# Side-chain replacements in a nanobody against the molybdopterin synthase sulfur carrier subunit

The target was the molybdopterin synthase sulfur carrier subunit from Gammaproteobacteria.

Target sequence: MIKVLFFAQVRELVGCDELSLPCDYASADALRAALSERGDKWALALESGKLLVAVNQTLVPLDTPLHDGDEVAFFPPVTGG

Starting nanobody, numbered sequentially along the chain: EVKLVESGGGLVQPGGSLRLSCAASGRTSSIDMTGWYRQTPGKQRDLVAGIFGNGRTVYGDSVKGRFTISRDNTKNTVYLQMNSLKPEDTAVYYCAAEIYDYSTGGDLDYWGQGTQVTVSS

The two are predicted to dock like this:
Amino acid sequence: MIKVLFFAQVRELVGCDELSLPCDYASADALRAALSERGDKWALALESGKLLVAVNQTLVPLDTPLHDGDEVAFFPPVTGG
Amino acid sequence: EVKLVESGGGLVQPGGSLRLSCAASGRTSSIDMTGWYRQTPGKQRDLVAGIFGNGRTVYGDSVKGRFTISRDNTKNTVYLQMNSLKPEDTAVYYCAAEIYDYSTGGDLDYWGQGTQVTVSS
């Protein structure tokens, strides 16, 4: 199982702050893409060019592998600069 | 609206420590995330550490274990304790805050002026 957390605008757009899912995703980007299919708000919130991800409280690239027991956080970057 | 004022930057030797402060004023109860970013010339600002409204924190891989972000809600101030500093930590450090604006349905982003941190022997 993995725990997926949403913060800030991402949380507000998807309408929840936490999910528990089977660890069926090869990477954080695979997870992002799968969640985007849930609806238009999900696709908007999780657009790959506008999203930061942390795995176990460490900022990582989207292509980072996921493993059972991971905690994955999605949140928007602060823009500018 | 929110104003952010950074302080605590300076010149230190490798292995040294600094503590940055980000004092927030205005609509501070609405902040979803406060983060410290850093920028070297010719590069984009990179998130170094962030603290969310619920107290959860995140760190860049290169600083995890050396830097600690914390918040004092009584002073509306977010701190970045930087230990074991290396020359590659040299940058301008910016405090930034993100607020979800329910009236517009979008994010409001606020930045401080930046504070220089220089690590050199």

All structures and changes in binding were computational predictions, and none was checked by experiment.

## 1. L108I

The starting nanobody was the first template. L108I replaced a leucine in its CDR3 that had no stable contact with the target. After this replacement, the binder was predicted to bind as before. Isoleucine also stayed clear of the target, which probably made the change in branching unimportant. The template was unchanged.

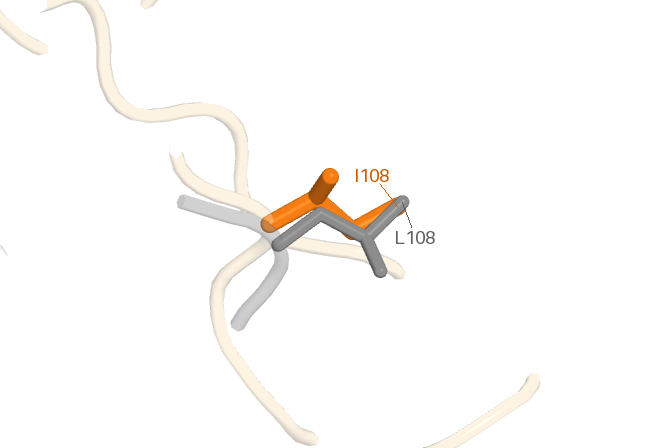
L108I, with the old side chain in gray and the new one in orange; target residues, blue in the close-ups, are too distant to appear here. These views use one predicted model apiece and draw its polar contacts as dashes; some don't hold up in repeat predictions, and the text doesn't count them.

## 2. D32E

Binder D32, in CDR1, rested against target A8 and formed a salt bridge with target R11. If D32E was introduced, the prediction was that binding would stay about the same. Glutamate reproduced those interactions, suggesting that either acid could reach the arginine in this template. The replacement was not adopted.

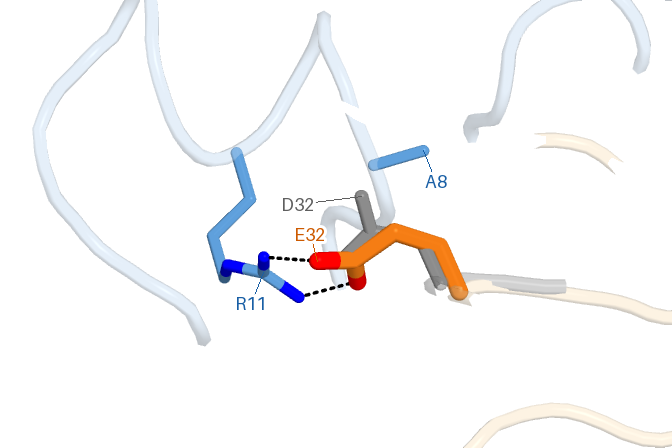
D32E beside target A8 and R11.

## 3. T57V

Binder T57, in CDR2, hydrogen-bonded to target Q57 through its backbone and side chain. T57V was expected to leave binding as it was. Valine, similar in shape but lacking the hydroxyl, only grazed target Q57, so the lost bonds apparently contributed little net energy. The template kept threonine.

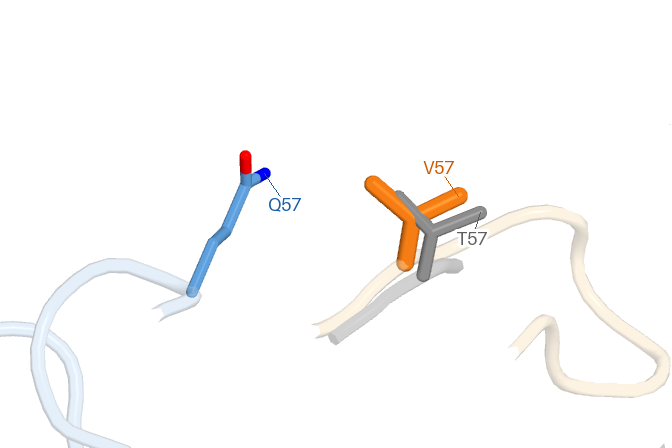
T57V beside target Q57.

## 4. I99A

I99A shortened a CDR3 residue that had no persistent target contact. After this replacement, the binder was predicted to bind more tightly, and the candidate became the template.

Alanine did not engage the target either, but other contacts shifted. Binder M33 gained packing against target A8 and P76, binder Y102 lost its packing against target E12, and binder D32 came near the like charge of E12. The smaller residue may have let the loops settle differently, an indirect effect that the contacts did not fully explain.

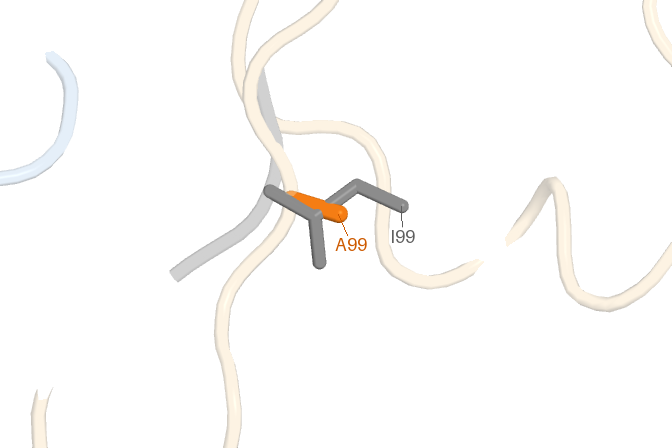
I99A, with no target residue near enough to be drawn.

## 5. F52I+Y100F+G106N

Binder F52, in CDR2, lay against target F7 and F75. In CDR3, Y100 contacted target E12 and G106 brushed target Q9. With F52I+Y100F+G106N introduced, binding was predicted to weaken.

Binder I52 still met the target phenylalanines, but F100 only skimmed target Q9 and N106 found no stable partner. Binder W111 also lost contact with target G81. A poorer fit at position 52 or the lost packing at position 100 could have been responsible, but the effects were not separable. The candidate was set aside.

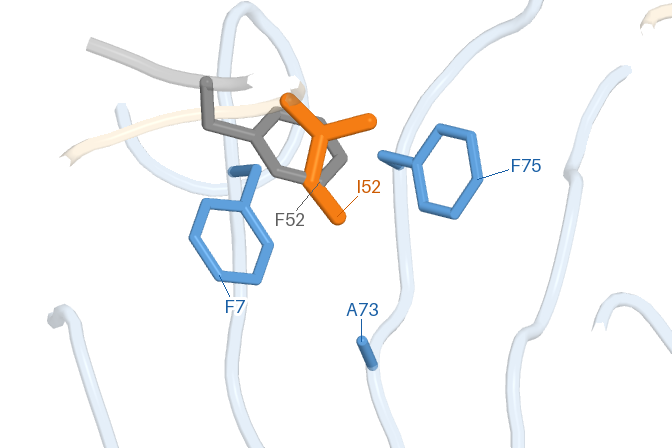
F52I with target F7, A73 and F75.

## 6. D32E

In the template carrying I99A, binder D32 touched target A8 and sat near target E12, with no salt bridge to target R11. Here D32E was expected to improve binding, and it was carried forward.

Glutamate restored the salt bridge and packed against target A8 and E12, although the like charges remained close. Its extra methylene probably supplied reach that had been unnecessary in candidate 2. The value of the same replacement thus depended on the rest of the binder.

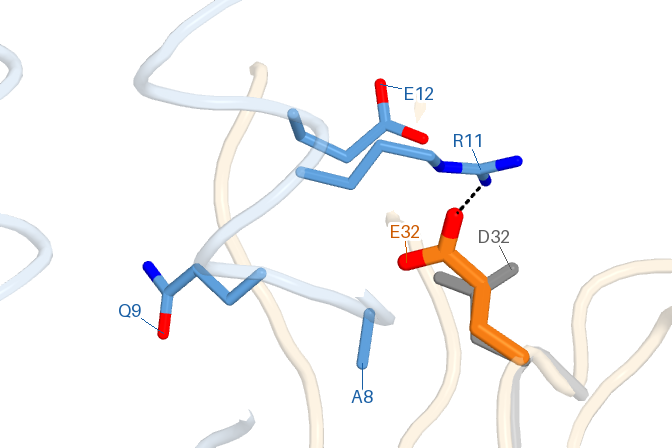
D32E with target A8, Q9, R11 and E12.

## 7. E98S

Binder E98, in CDR3, hydrogen-bonded to the backbone of target Q9. After E98S, the binder was predicted to bind more loosely. Serine lost that bond and made only marginal contact with target V78, probably because it was too short to span the gap. The template kept glutamate.

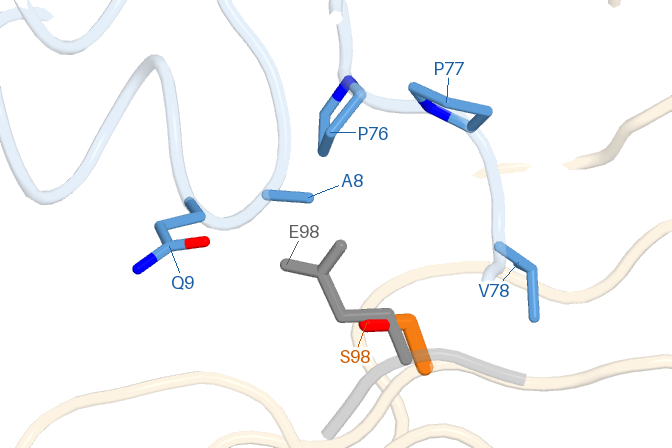
E98S with target A8, Q9, P76, P77 and V78.

## 8. F52Y

F52Y added a hydroxyl to the CDR2 ring that lay against target F7 and F75. If it was introduced, the prediction was that binding would weaken greatly. The complex could not be modelled reliably, leaving the new contacts unknown. The hydroxyl may have crowded this nonpolar patch or been buried without a partner. Phenylalanine was retained.

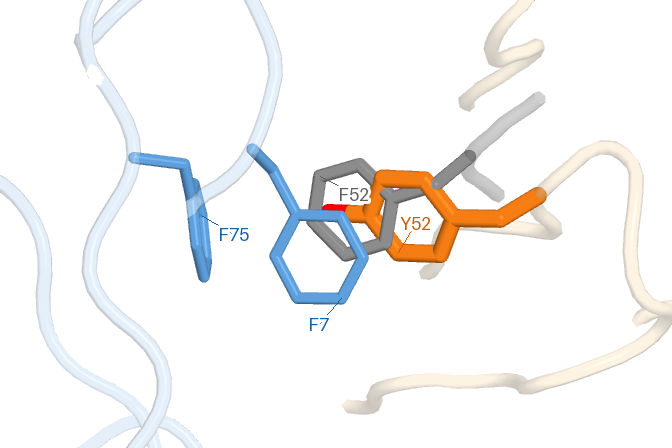
F52Y with target F7 and F75.

## 9. F52M+R56M+E98Y

Binder F52 contacted target F7 and F75, and binder E98 bonded to the target Q9 backbone. R56, in CDR2, lay across target L5 and F7 and formed a salt bridge with target E71. F52M+R56M+E98Y was expected to weaken binding.

Binder M52 kept the same partners, and Y98 preserved the backbone bond while adding packing against target A8, Q9 and P76. Binder M56 touched target F7 and Q57 but gave up L5 and the salt bridge. Those losses, or removal of the ring at position 52, may have outweighed the added packing. None of the replacements was kept.

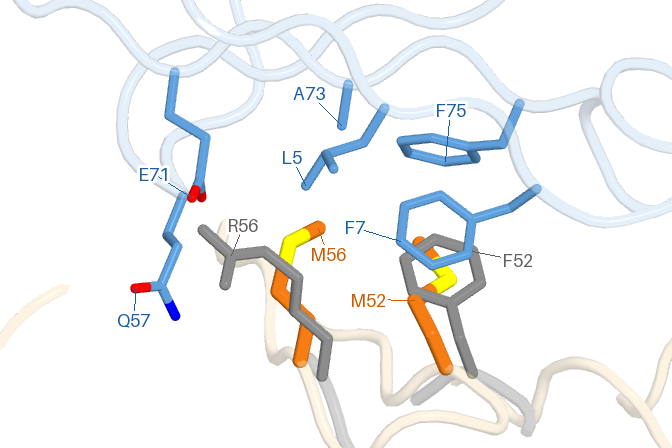
R56M+F52M with target L5, F7, Q57, E71, A73 and F75.

## 10. T28I+L108I+D109G

Binder T28, in CDR1, and L108, in CDR3, had no lasting target contacts. The neighboring D109 packed against target V78 and T79 and hydrogen-bonded to the backbone and side chain of T79. After T28I+L108I+D109G, the binder was predicted to bind more tightly, and this candidate became the template.

Binder I28 remained off the interface, I108 grazed target T79, and G109 bonded to T79 through its own backbone. Binder E98 switched its hydrogen bond from the target Q9 backbone to that of T79 and packed against V78, while binder D107 gained a backbone bond to target Q9. Removing the aspartate may have made room for E98 beside the target's C-terminal tail, although no single replacement could be credited.

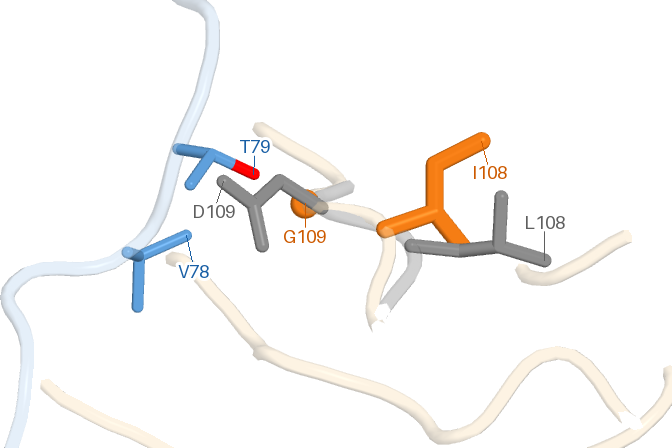
D109G+L108I with target V78 and T79.

## 11. F52K

F52K put a flexible, charged side chain in place of the binder ring facing target F7 and F75. With this replacement introduced, binding was predicted to weaken sharply. No dependable bound arrangement emerged. Burying a charge against these nonpolar rings would probably be costly, consistent with the result for tyrosine. The template was unchanged.

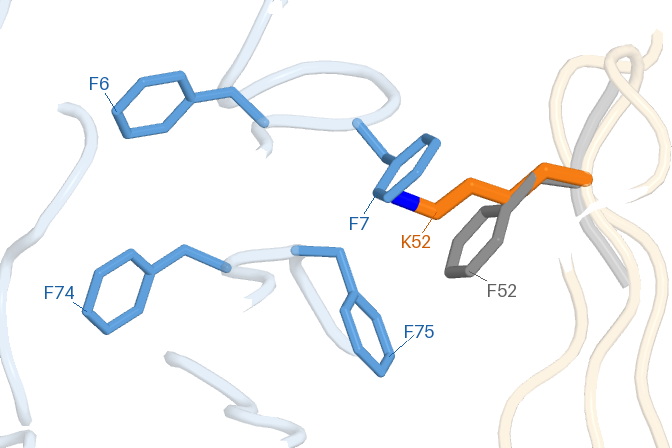
F52K, laid onto the template's pose, with target F6, F7, F74 and F75.

## 12. E32D+R56I+G109D

Binder E32 contacted target A8 and R11, binder R56 engaged target L5, F7 and E71, and the binder G109 backbone bonded to target T79. E32D+R56I+G109D was expected to weaken binding substantially.

Binder D32 kept the salt bridge to target R11, whereas I56 retained only target F7. Binder D109 again bonded to target T79 and packed against V78, while binder E98 lost its own packing there. The lost salt bridge to target E71 and renewed crowding at the tail were plausible causes, but neither was isolated. The candidate was dropped.

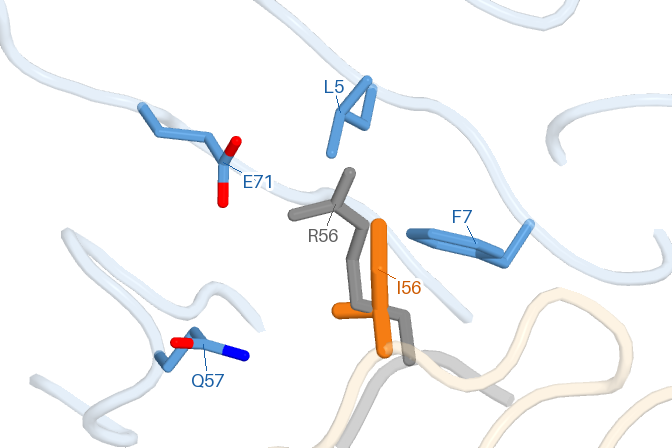
R56I with target L5, F7, Q57 and E71.

## 13. R56W

R56W replaced the CDR2 arginine that covered target L5 and F7 and paired with target E71. After this replacement, the binder was predicted to bind about as before.

Tryptophan packed against target L5, F7, A54, Q57, E71 and A73 and hydrogen-bonded to E71. Broader packing and the indole hydrogen bond probably offset the missing salt bridge. Unlike methionine and isoleucine, it preserved contact with target L5 and E71. The template kept arginine.

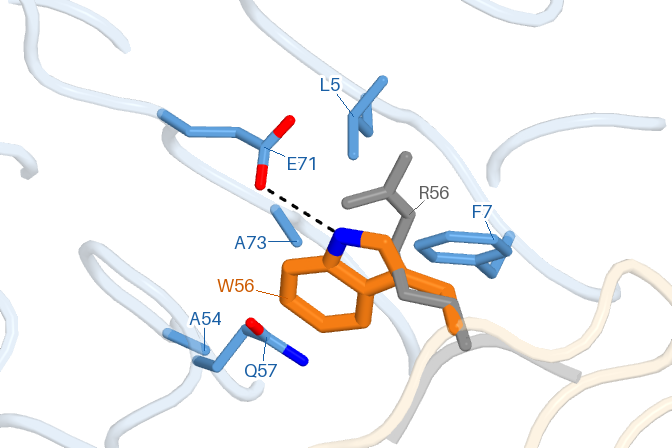
R56W with target L5, F7, A54, Q57, E71 and A73.

## 14. Y59I+A97Y+D107S

Binder Y59, in CDR2, made backbone-to-backbone hydrogen bonds with target Q57 and L59. In CDR3, A97 brushed target V78, and D107 packed against and hydrogen-bonded to target Q9 near the like charge of E12. If Y59I+A97Y+D107S was introduced, the prediction was that binding would weaken greatly.

Binder I59 preserved the backbone pairing, and Y97 still scarcely reached target V78. Binder S107 made only a side-chain bond to target Q9, and binder K64 lost its bond to the target N56 backbone. A reduced hold on Q9 or strain from the bulky tyrosine may have contributed. The template stood.

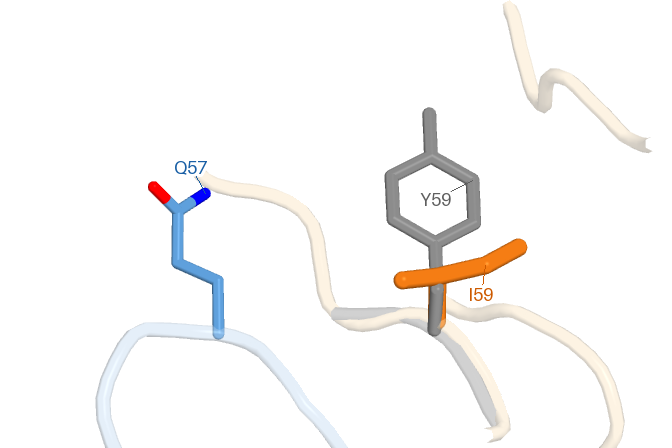
Y59I beside target Q57.

## 15. Y110W

Binder Y110, in CDR3, made only glancing contact with target V78. Y110W was expected to weaken binding markedly.

Tryptophan had no stable target contact. Binder M33 shifted from target A8 and P76 to F75, and binder R56 lost its packing against target F7. The larger ring may have disturbed the conformation of CDR3, but the contacts did not explain so large an effect. Tyrosine was retained.

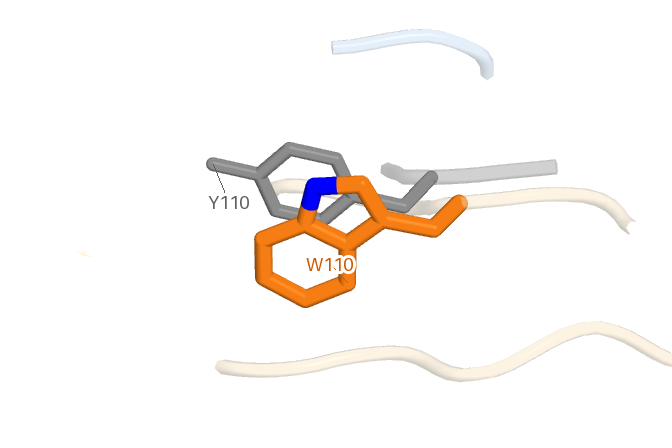
Y110W, with no target residue near enough to be drawn.

## 16. E32D+Y59H+Y110R

Binder E32 touched target A8 and paired with R11, binder Y59 bonded to the backbone of target Q57 and L59, and binder Y110 grazed target V78. After E32D+Y59H+Y110R, the binder was predicted to bind more loosely.

Binder H59 and R110 kept their predecessors' contacts, but D32 lost the salt bridge while staying near target E12. Binder K64 lost its bond to target N56, and binder Y100 and D107 lost packing against target E12 and Q9, respectively. The shorter acid may have contributed, although its effect was not isolated. The candidate was not adopted.

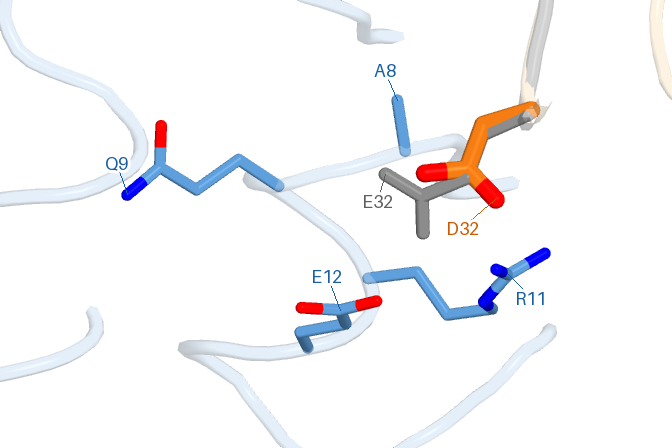
E32D with target A8, Q9, R11 and E12.

## Final design and target preferences

Candidate 10 was the best design overall. It carried T28I+D32E+I99A+L108I+D109G and was predicted, with a confidently modelled interface, to bind far better than the starting nanobody.

Final sequence: EVKLVESGGGLVQPGGSLRLSCAASGRISSIEMTGWYRQTPGKQRDLVAGIFGNGRTVYGDSVKGRFTISRDNTKNTVYLQMNSLKPEDTAVYYCAAEAYDYSTGGDIGYWGQGTQVTVSS

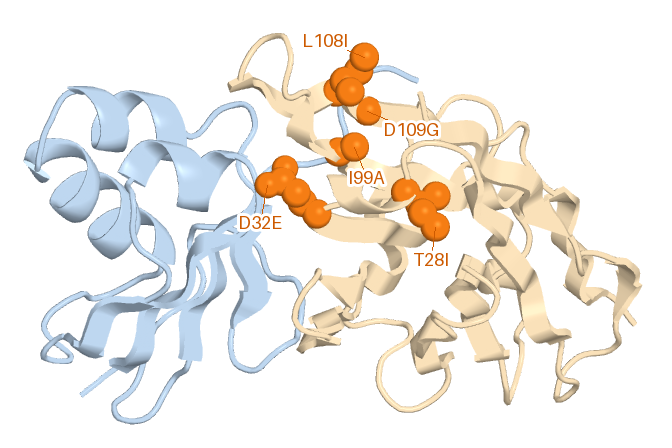
The final complex, with the target in pale blue, the binder in pale orange and the side chains that differ from the start as orange spheres.

Against the target's strands, the predictions favored phenylalanine at binder position 52, facing target F7 and F75. Position 56 suited a large side chain able to cover target L5 and F7 and bond to E71, as arginine and tryptophan did. Binder position 59 paired with the target through its backbone, while the hydroxyl at position 57 was dispensable.

At the target's helix, the predictions favored glutamate at binder position 32 to reach target R11 once alanine occupied position 99. The best design also kept binder D107 against target Q9 and binder Y100 against target E12. The target's tail, V78 to G81, was held by framework residues Y37, R45 and W111, which were never varied, and by binder E98 and G109. A long polar residue appeared to suit position 98, and glycine at 109 was favored as part of a combination.

The predictions argued against tyrosine or lysine at binder position 52, serine at 98 and tryptophan at 110. Less certainly, because the evidence came from combined replacements, they also disfavored side chains at position 56 that abandoned target E71, and the pairing of a bulky residue at 97 with a shortened one at 107.